Scientist: The target is the tail terminator: MTTDPILFPDPQRATRDALRATLPAYGIDADVTMSRPSHTPGVPLARPHIRVRTGTPTRDTPASASALVRLTVFDRDEGAAMALAAKVEAILLAEASSSDVRSFGPVSGPVPGTDQDTGEPIALVTVQARLRPRHLRKE

The starting minibinder is: NGFPSFEELAEMARRGDPRALEYAREFMADTEYAGLLERAARRKGVPLSRSMSPRDYYLALYELARRSQ

Folding the sequences together gives this model.
Amino acid sequence: MTTDPILFPDPQRATRDALRATLPAYGIDADVTMSRPSHTPGVPLARPHIRVRTGTPTRDTPASASALVRLTVFDRDEGAAMALAAKVEAILLAEASSSDVRSFGPVSGPVPGTDQDTGEPIALVTVQARLRPRHLRKE
Amino acid sequence: NGFPSFEELAEMARRGDPRALEYAREFMADTEYAGLLERAARRKGVPLSRSMSPRDYYLALYELARRSQ
Repeated sequence: MTTDPILFPDPQRATRDALRATLPAYGIDADVTMSRPSHTPGVPLARPHIRVRTGTPTRDTPASASALVRLTVFDRDEGAAMALAAKVEAILLAEASSSDVRSFGPVSGPVPGTDQDTGEPIALVTVQARLRPRHLRKE
Repeated sequence: NGFPSFEELAEMARRGDPRALEYAREFMADTEYAGLLERAARRKGVPLSRSMSPRDYYLALYELARRSQ
């Protein structure tokens, strides 16, 4: 057992990067960001958009932490948004581990909604990320 | 990998398991996301409000997800 302080990566950036790395292999051409998509009134989104937001990591043990990951999927219509959200959830649960994220677990399946600012159709899906610890070494 | 399923988390919330309740509190903490969920819940006839207990909030989310399938 090490006595080094343990730091966990930023779950929001880590999840964005994990999705960016994995979605192209499944033919999914979507923007993955931590921000809302740019919107021009009266013009449909040119590309699907996935917004990643997370809560503060919660420690389960001294060497393990998890964070709630909130995904908002924007697409041209509700059916498309729901279908993409289901694919994204499945991909995360199956293989989206990385140098920063050990694994993702299910929390809430896709729920259809509407973006308040634009009226655009969205789907909301939530997963849990288990983060990889990093040991902070004295210099 | 040992993650509880959505159904298992709902059952844990019913029992008052602190892990499930902590996730409910995390849902409730993001005002923007909670607002989107509450609007979606109104469309489906599911009462969902940040004034609920964490237990009731999570069970309402579970019902919302079920009705959205």

Colleague: All structures and outcomes here are computed predictions, not experimental measurements.

Scientist: The binder's Ser68, in helix 4, rests against the target's Val111 and Pro112. What does S68M do?

Colleague: Predicted binding is weaker, and the variant has no reliable pose. Methionine may be too long for this spot.

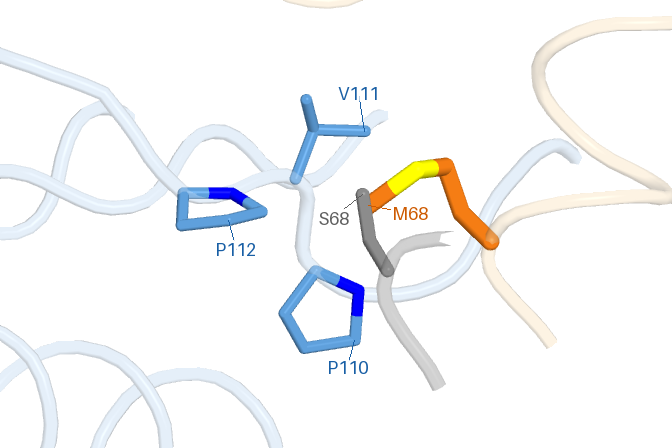
S68M near target Val111 and Pro112, with the old side chain gray, the new one orange and target residues blue. Throughout, dashed lines are the polar contacts of just the one model drawn; the text counts only contacts that most of the models share.

Scientist: And Y33I? In helix 3, Tyr33 lies against target Arg70 and Leu124 and hydrogen-bonds to Thr126 and the Val125 backbone.

Colleague: It is expected to hurt. The binder cannot be placed with confidence, perhaps because isoleucine lacks both the ring and the hydroxyl.

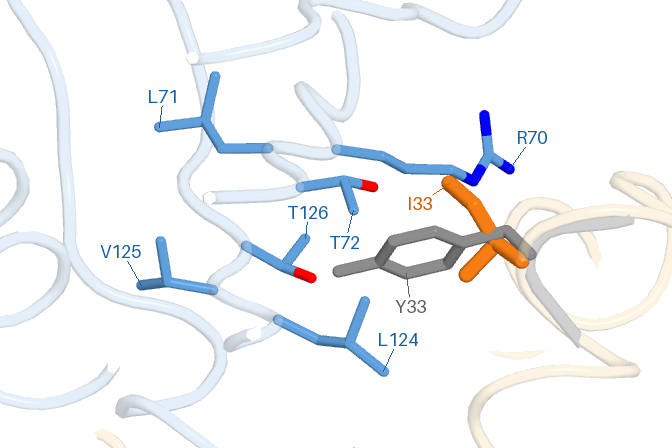
Y33I laid onto the earlier pose, with target Arg70, Leu124, Val125 and Thr126.

Scientist: Leu9, in helix 1, only grazes target Pro106 and Val107. How does L9I fare?

Colleague: Predicted binding is about the same. Isoleucine grazes the same residues, as seems natural for so similar a side chain, though some contacts shift elsewhere.

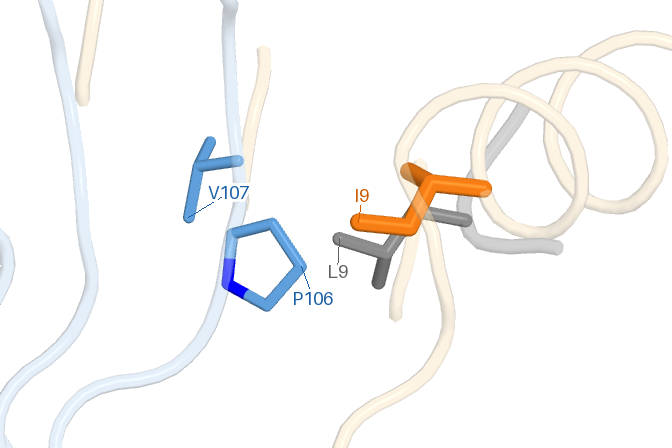
L9I beside target Pro106 and Val107.

Scientist: What about Q69Y, at the binder's C-terminus, where glutamine has no lasting target contact?

Colleague: It is computed to be neutral. Tyrosine finds no stable partner either, so its ring probably stays in solvent.

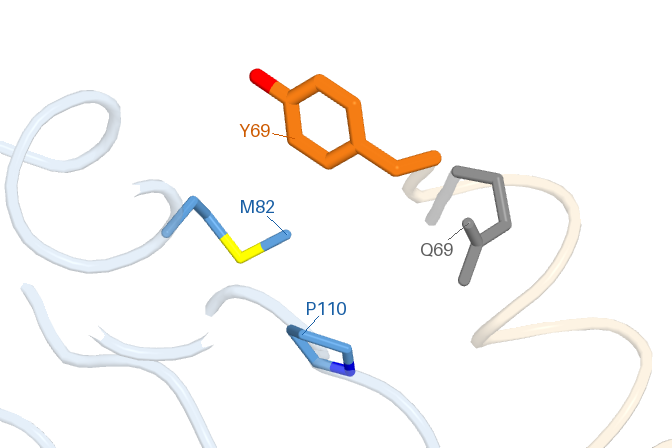
Q69Y with target Met82 and Pro110.

Scientist: Phe3, in the binder's opening loop, covers target strand residues Ser103, Phe104, Gly105, Gln128 and Arg130. What happens with F3R?

Colleague: The modelled interaction gets weaker, so the starting design remains the current lead. No dependable pose emerges. Arginine likely replaces the flat ring poorly, and target Arg130 may repel its charge.

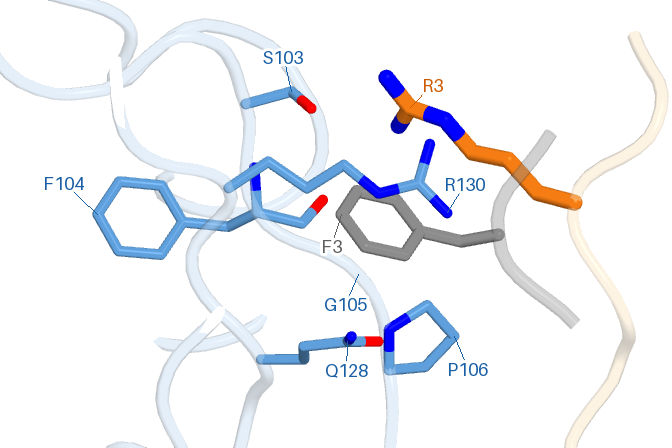
F3R laid onto the earlier pose, with target Ser103, Phe104, Gly105, Gln128 and Arg130.

Scientist: Tyr23, in helix 2, touches and hydrogen-bonds to target Gln128. What does Y23M give?

Colleague: Predicted binding is far stronger, and this becomes the current lead. Met23 trades Gln128 for target Leu68 and Val107, while the backbone of binder Phe27 gains a hydrogen bond to target Arg70. A flexible, nonpolar side chain seems to suit this hydrophobic patch better.

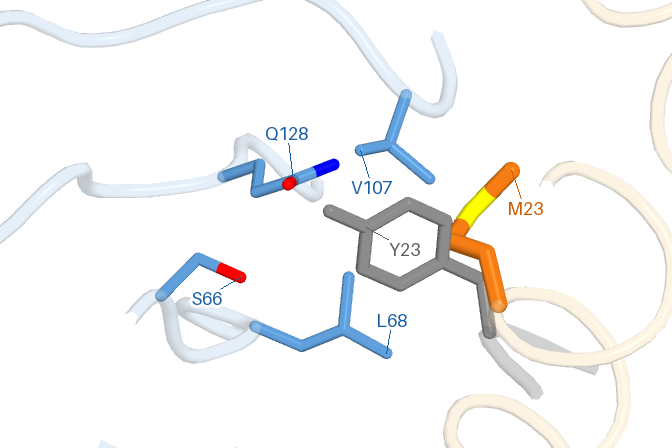
Y23M among target Leu68, Val107 and Gln128.

Scientist: On that background, Tyr33 retains its packing and its hydrogen bonds to target Val125 and Thr126. What about Y33L?

Colleague: It is computed to be strongly unfavorable. Leucine still meets target Arg70 and Leu124, but the hydrogen bonds vanish, and other contacts rearrange. That suggests packing alone is not enough here.

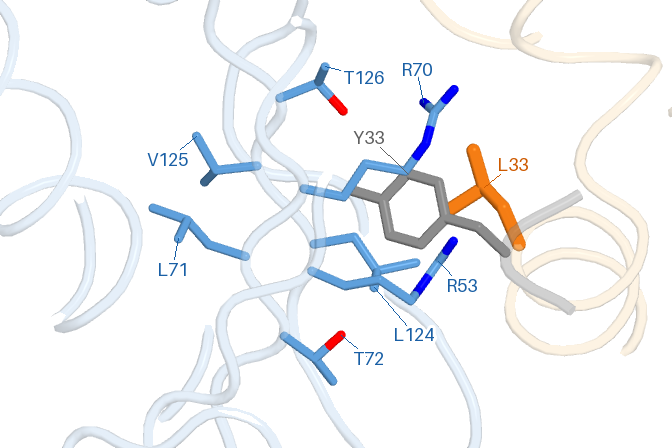
Y33L with target Arg70, Leu124, Val125 and Thr126.

Scientist: Phe6, in helix 1, sits against target Val107 and Ser108. How does F6S turn out?

Colleague: The modelled interaction gets stronger, and the current lead is now Y23M+F6S. Ser6 only brushes target Pro106 and Val107, and some contacts elsewhere disappear, so the contacts don't explain the gain.

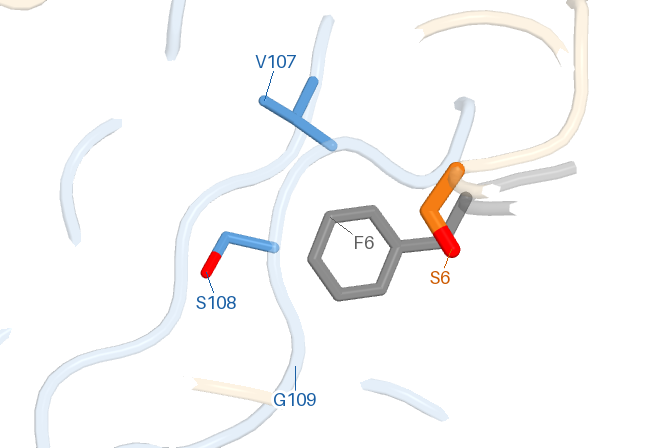
F6S beside target Val107, Ser108 and Gly109.

Scientist: With Ser6 in place, Tyr33 still engages target Arg70, Leu124, Val125 and Thr126. What does Y33L do here?

Colleague: Predicted binding is again far weaker, this time without a trustworthy pose. Both aliphatic replacements point to a need for tyrosine's ring, its hydroxyl, or both.

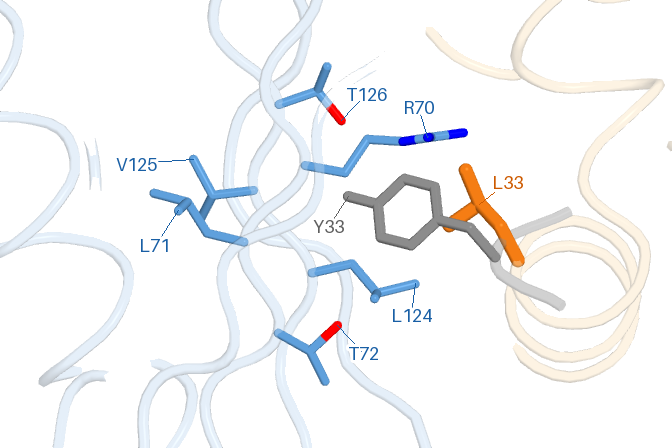
Y33L near target Arg70, Leu124, Val125 and Thr126.

Scientist: The binder's Gln69 now lightly touches target Gly109 and Pro110. And Q69R?

Colleague: No real difference is predicted. Arginine holds no persistent contact, which, as with tyrosine, suggests this terminus contributes little.

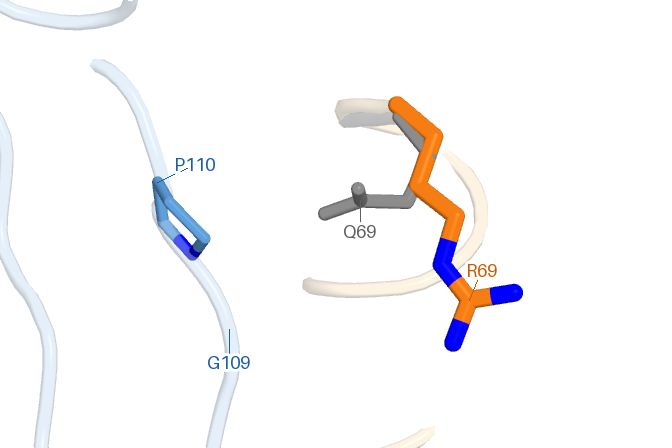
Q69R with target Gly109 and Pro110.

Scientist: Phe27, in helix 2, presses on target Leu68, Val107 and Thr126. What comes of F27I?

Colleague: The change is computed to be favorable and joins the current lead. Ile27 keeps only Leu68. A smaller side chain might fit more easily beside binder Met23, which shares that patch, but the contacts alone don't account for it.

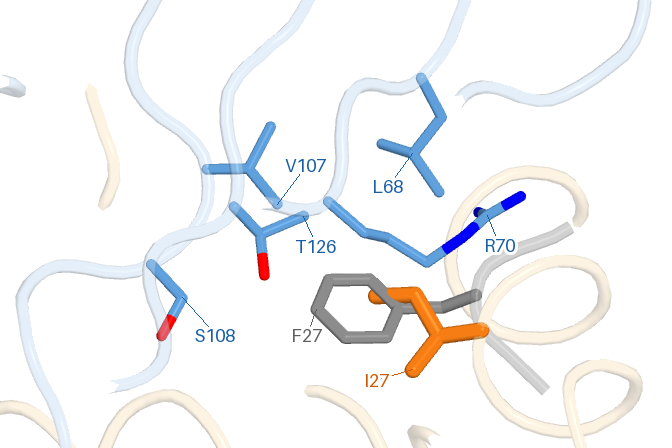
F27I among target Leu68, Val107 and Thr126.

Scientist: Arg43, in helix 3, forms a salt bridge with target Glu78. What about R43N?

Colleague: The modelled interaction holds about level, and the change is not carried forward. Asparagine loses the bridge and finds no steady substitute. Perhaps the bridge is worth little because water competes for its charges.

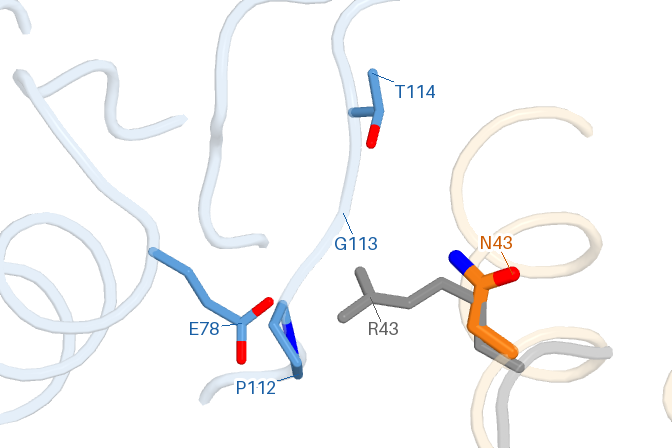
R43N with target Glu78 and Thr114.

Scientist: Ala40, in the same helix, just reaches target Val111 and Pro112. How does A40F do?

Colleague: It is expected to hurt. Yet the ring settles against both residues, and binder Leu37 also gains contact with Val111. The added packing doesn't explain the result, though the bulk may strain the fit against this target loop.

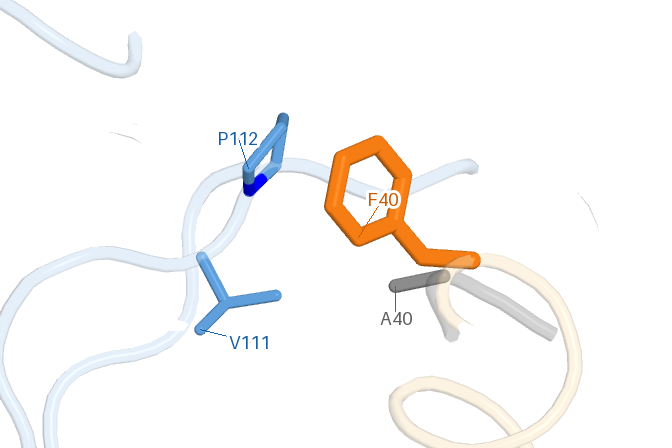
A40F beside target Val111 and Pro112.

Scientist: Ser5, in the loop just before helix 1, skims target Pro106. What does S5L do?

Colleague: Predicted binding is much weaker. Leucine makes no stable contact, the binder shifts, and its Phe3 loses target Phe104, Gly105 and Gln128. Serine often caps the start of a helix, so it may be holding the loop that positions Phe3.

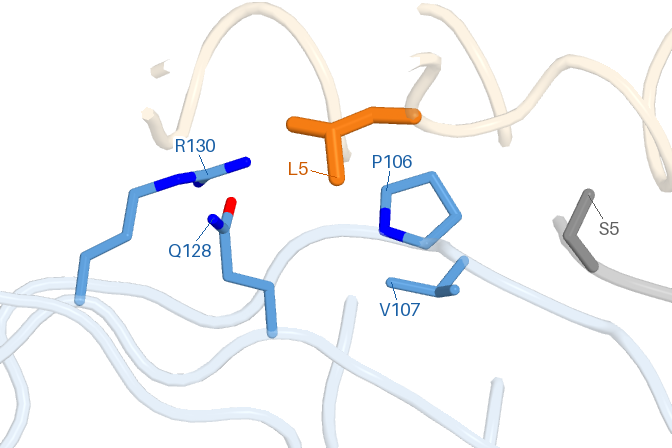
S5L with the old binder laid onto the new pose, showing target Pro106, Val107, Gln128 and Arg130.

Scientist: Glu26, in helix 2, leans on target Leu68 and forms a salt bridge with Arg70. And E26W?

Colleague: It is computed to be roughly neutral, so glutamate stays. Tryptophan keeps the Leu68 contact and hydrogen-bonds to Arg70 through its own backbone. Binder Leu9 and Met23 lose contact with target Val107 and Leu68, respectively, so gains and losses may cancel.

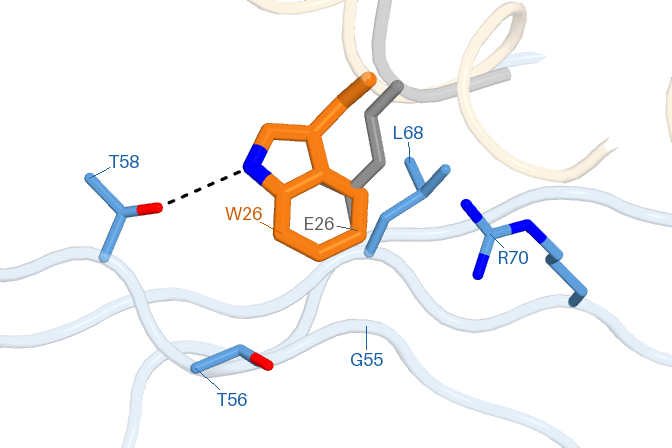
E26W near target Leu68 and Arg70.

Scientist: What about R43K, at the binder arginine that pairs with target Glu78?

Colleague: Predicted binding hardly moves, and arginine stays. Despite its charge, lysine drops the bridge and merely brushes target Thr114, again suggesting the bridge is dispensable.

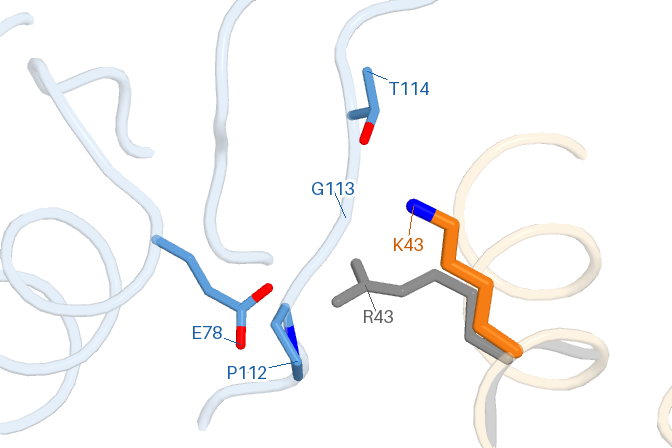
R43K with target Glu78 and Thr114.

Scientist: Which design ranks highest overall?

Colleague: Y23M+F6S+F27I, with a confidently modelled interface and predicted binding far stronger than the start's. Its sequence is: NGFPSSEELAEMARRGDPRALEMAREIMADTEYAGLLERAARRKGVPLSRSMSPRDYYLALYELARRSQ

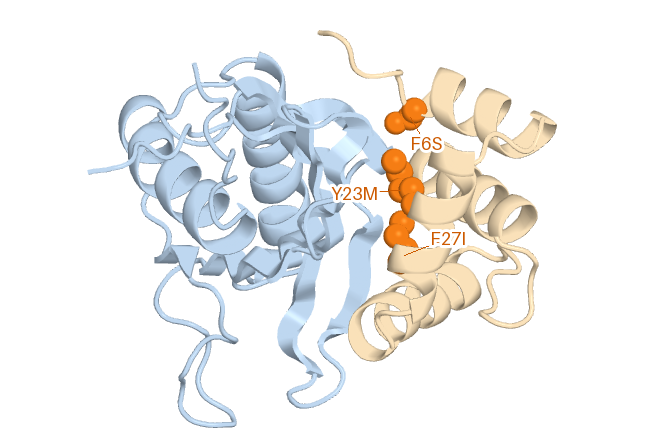
The whole final complex, with the target pale blue, the binder pale orange and the side chains of Y23M+F6S+F27I as orange spheres.

Scientist: So what does this target want from a binder?

Colleague: The predictions favor aromatic anchors on the target's strands: binder Phe3 over the stretch from Ser103 to Gly105, and binder Tyr33 hydrogen-bonding to Val125 and Thr126. Around target Leu68 and Val107, they prefer medium-sized nonpolar side chains, Met23 and Ile27, to rings. They also favor serine at binder positions 5 and 6, and in the final model Ser6 hydrogen-bonds to the backbone of target Val107.

The binder's acidic Asp30 and Glu32 pair with target arginines, and its Leu36 and Leu37 cover target Leu124, though no variant tests them. Binder positions 9, 26, 43 and 69 tolerate the changes tried. The predictions argue against arginine at 3, leucine or isoleucine at 33, and bulky replacements for the binder's small Ser5, Ala40 and Ser68.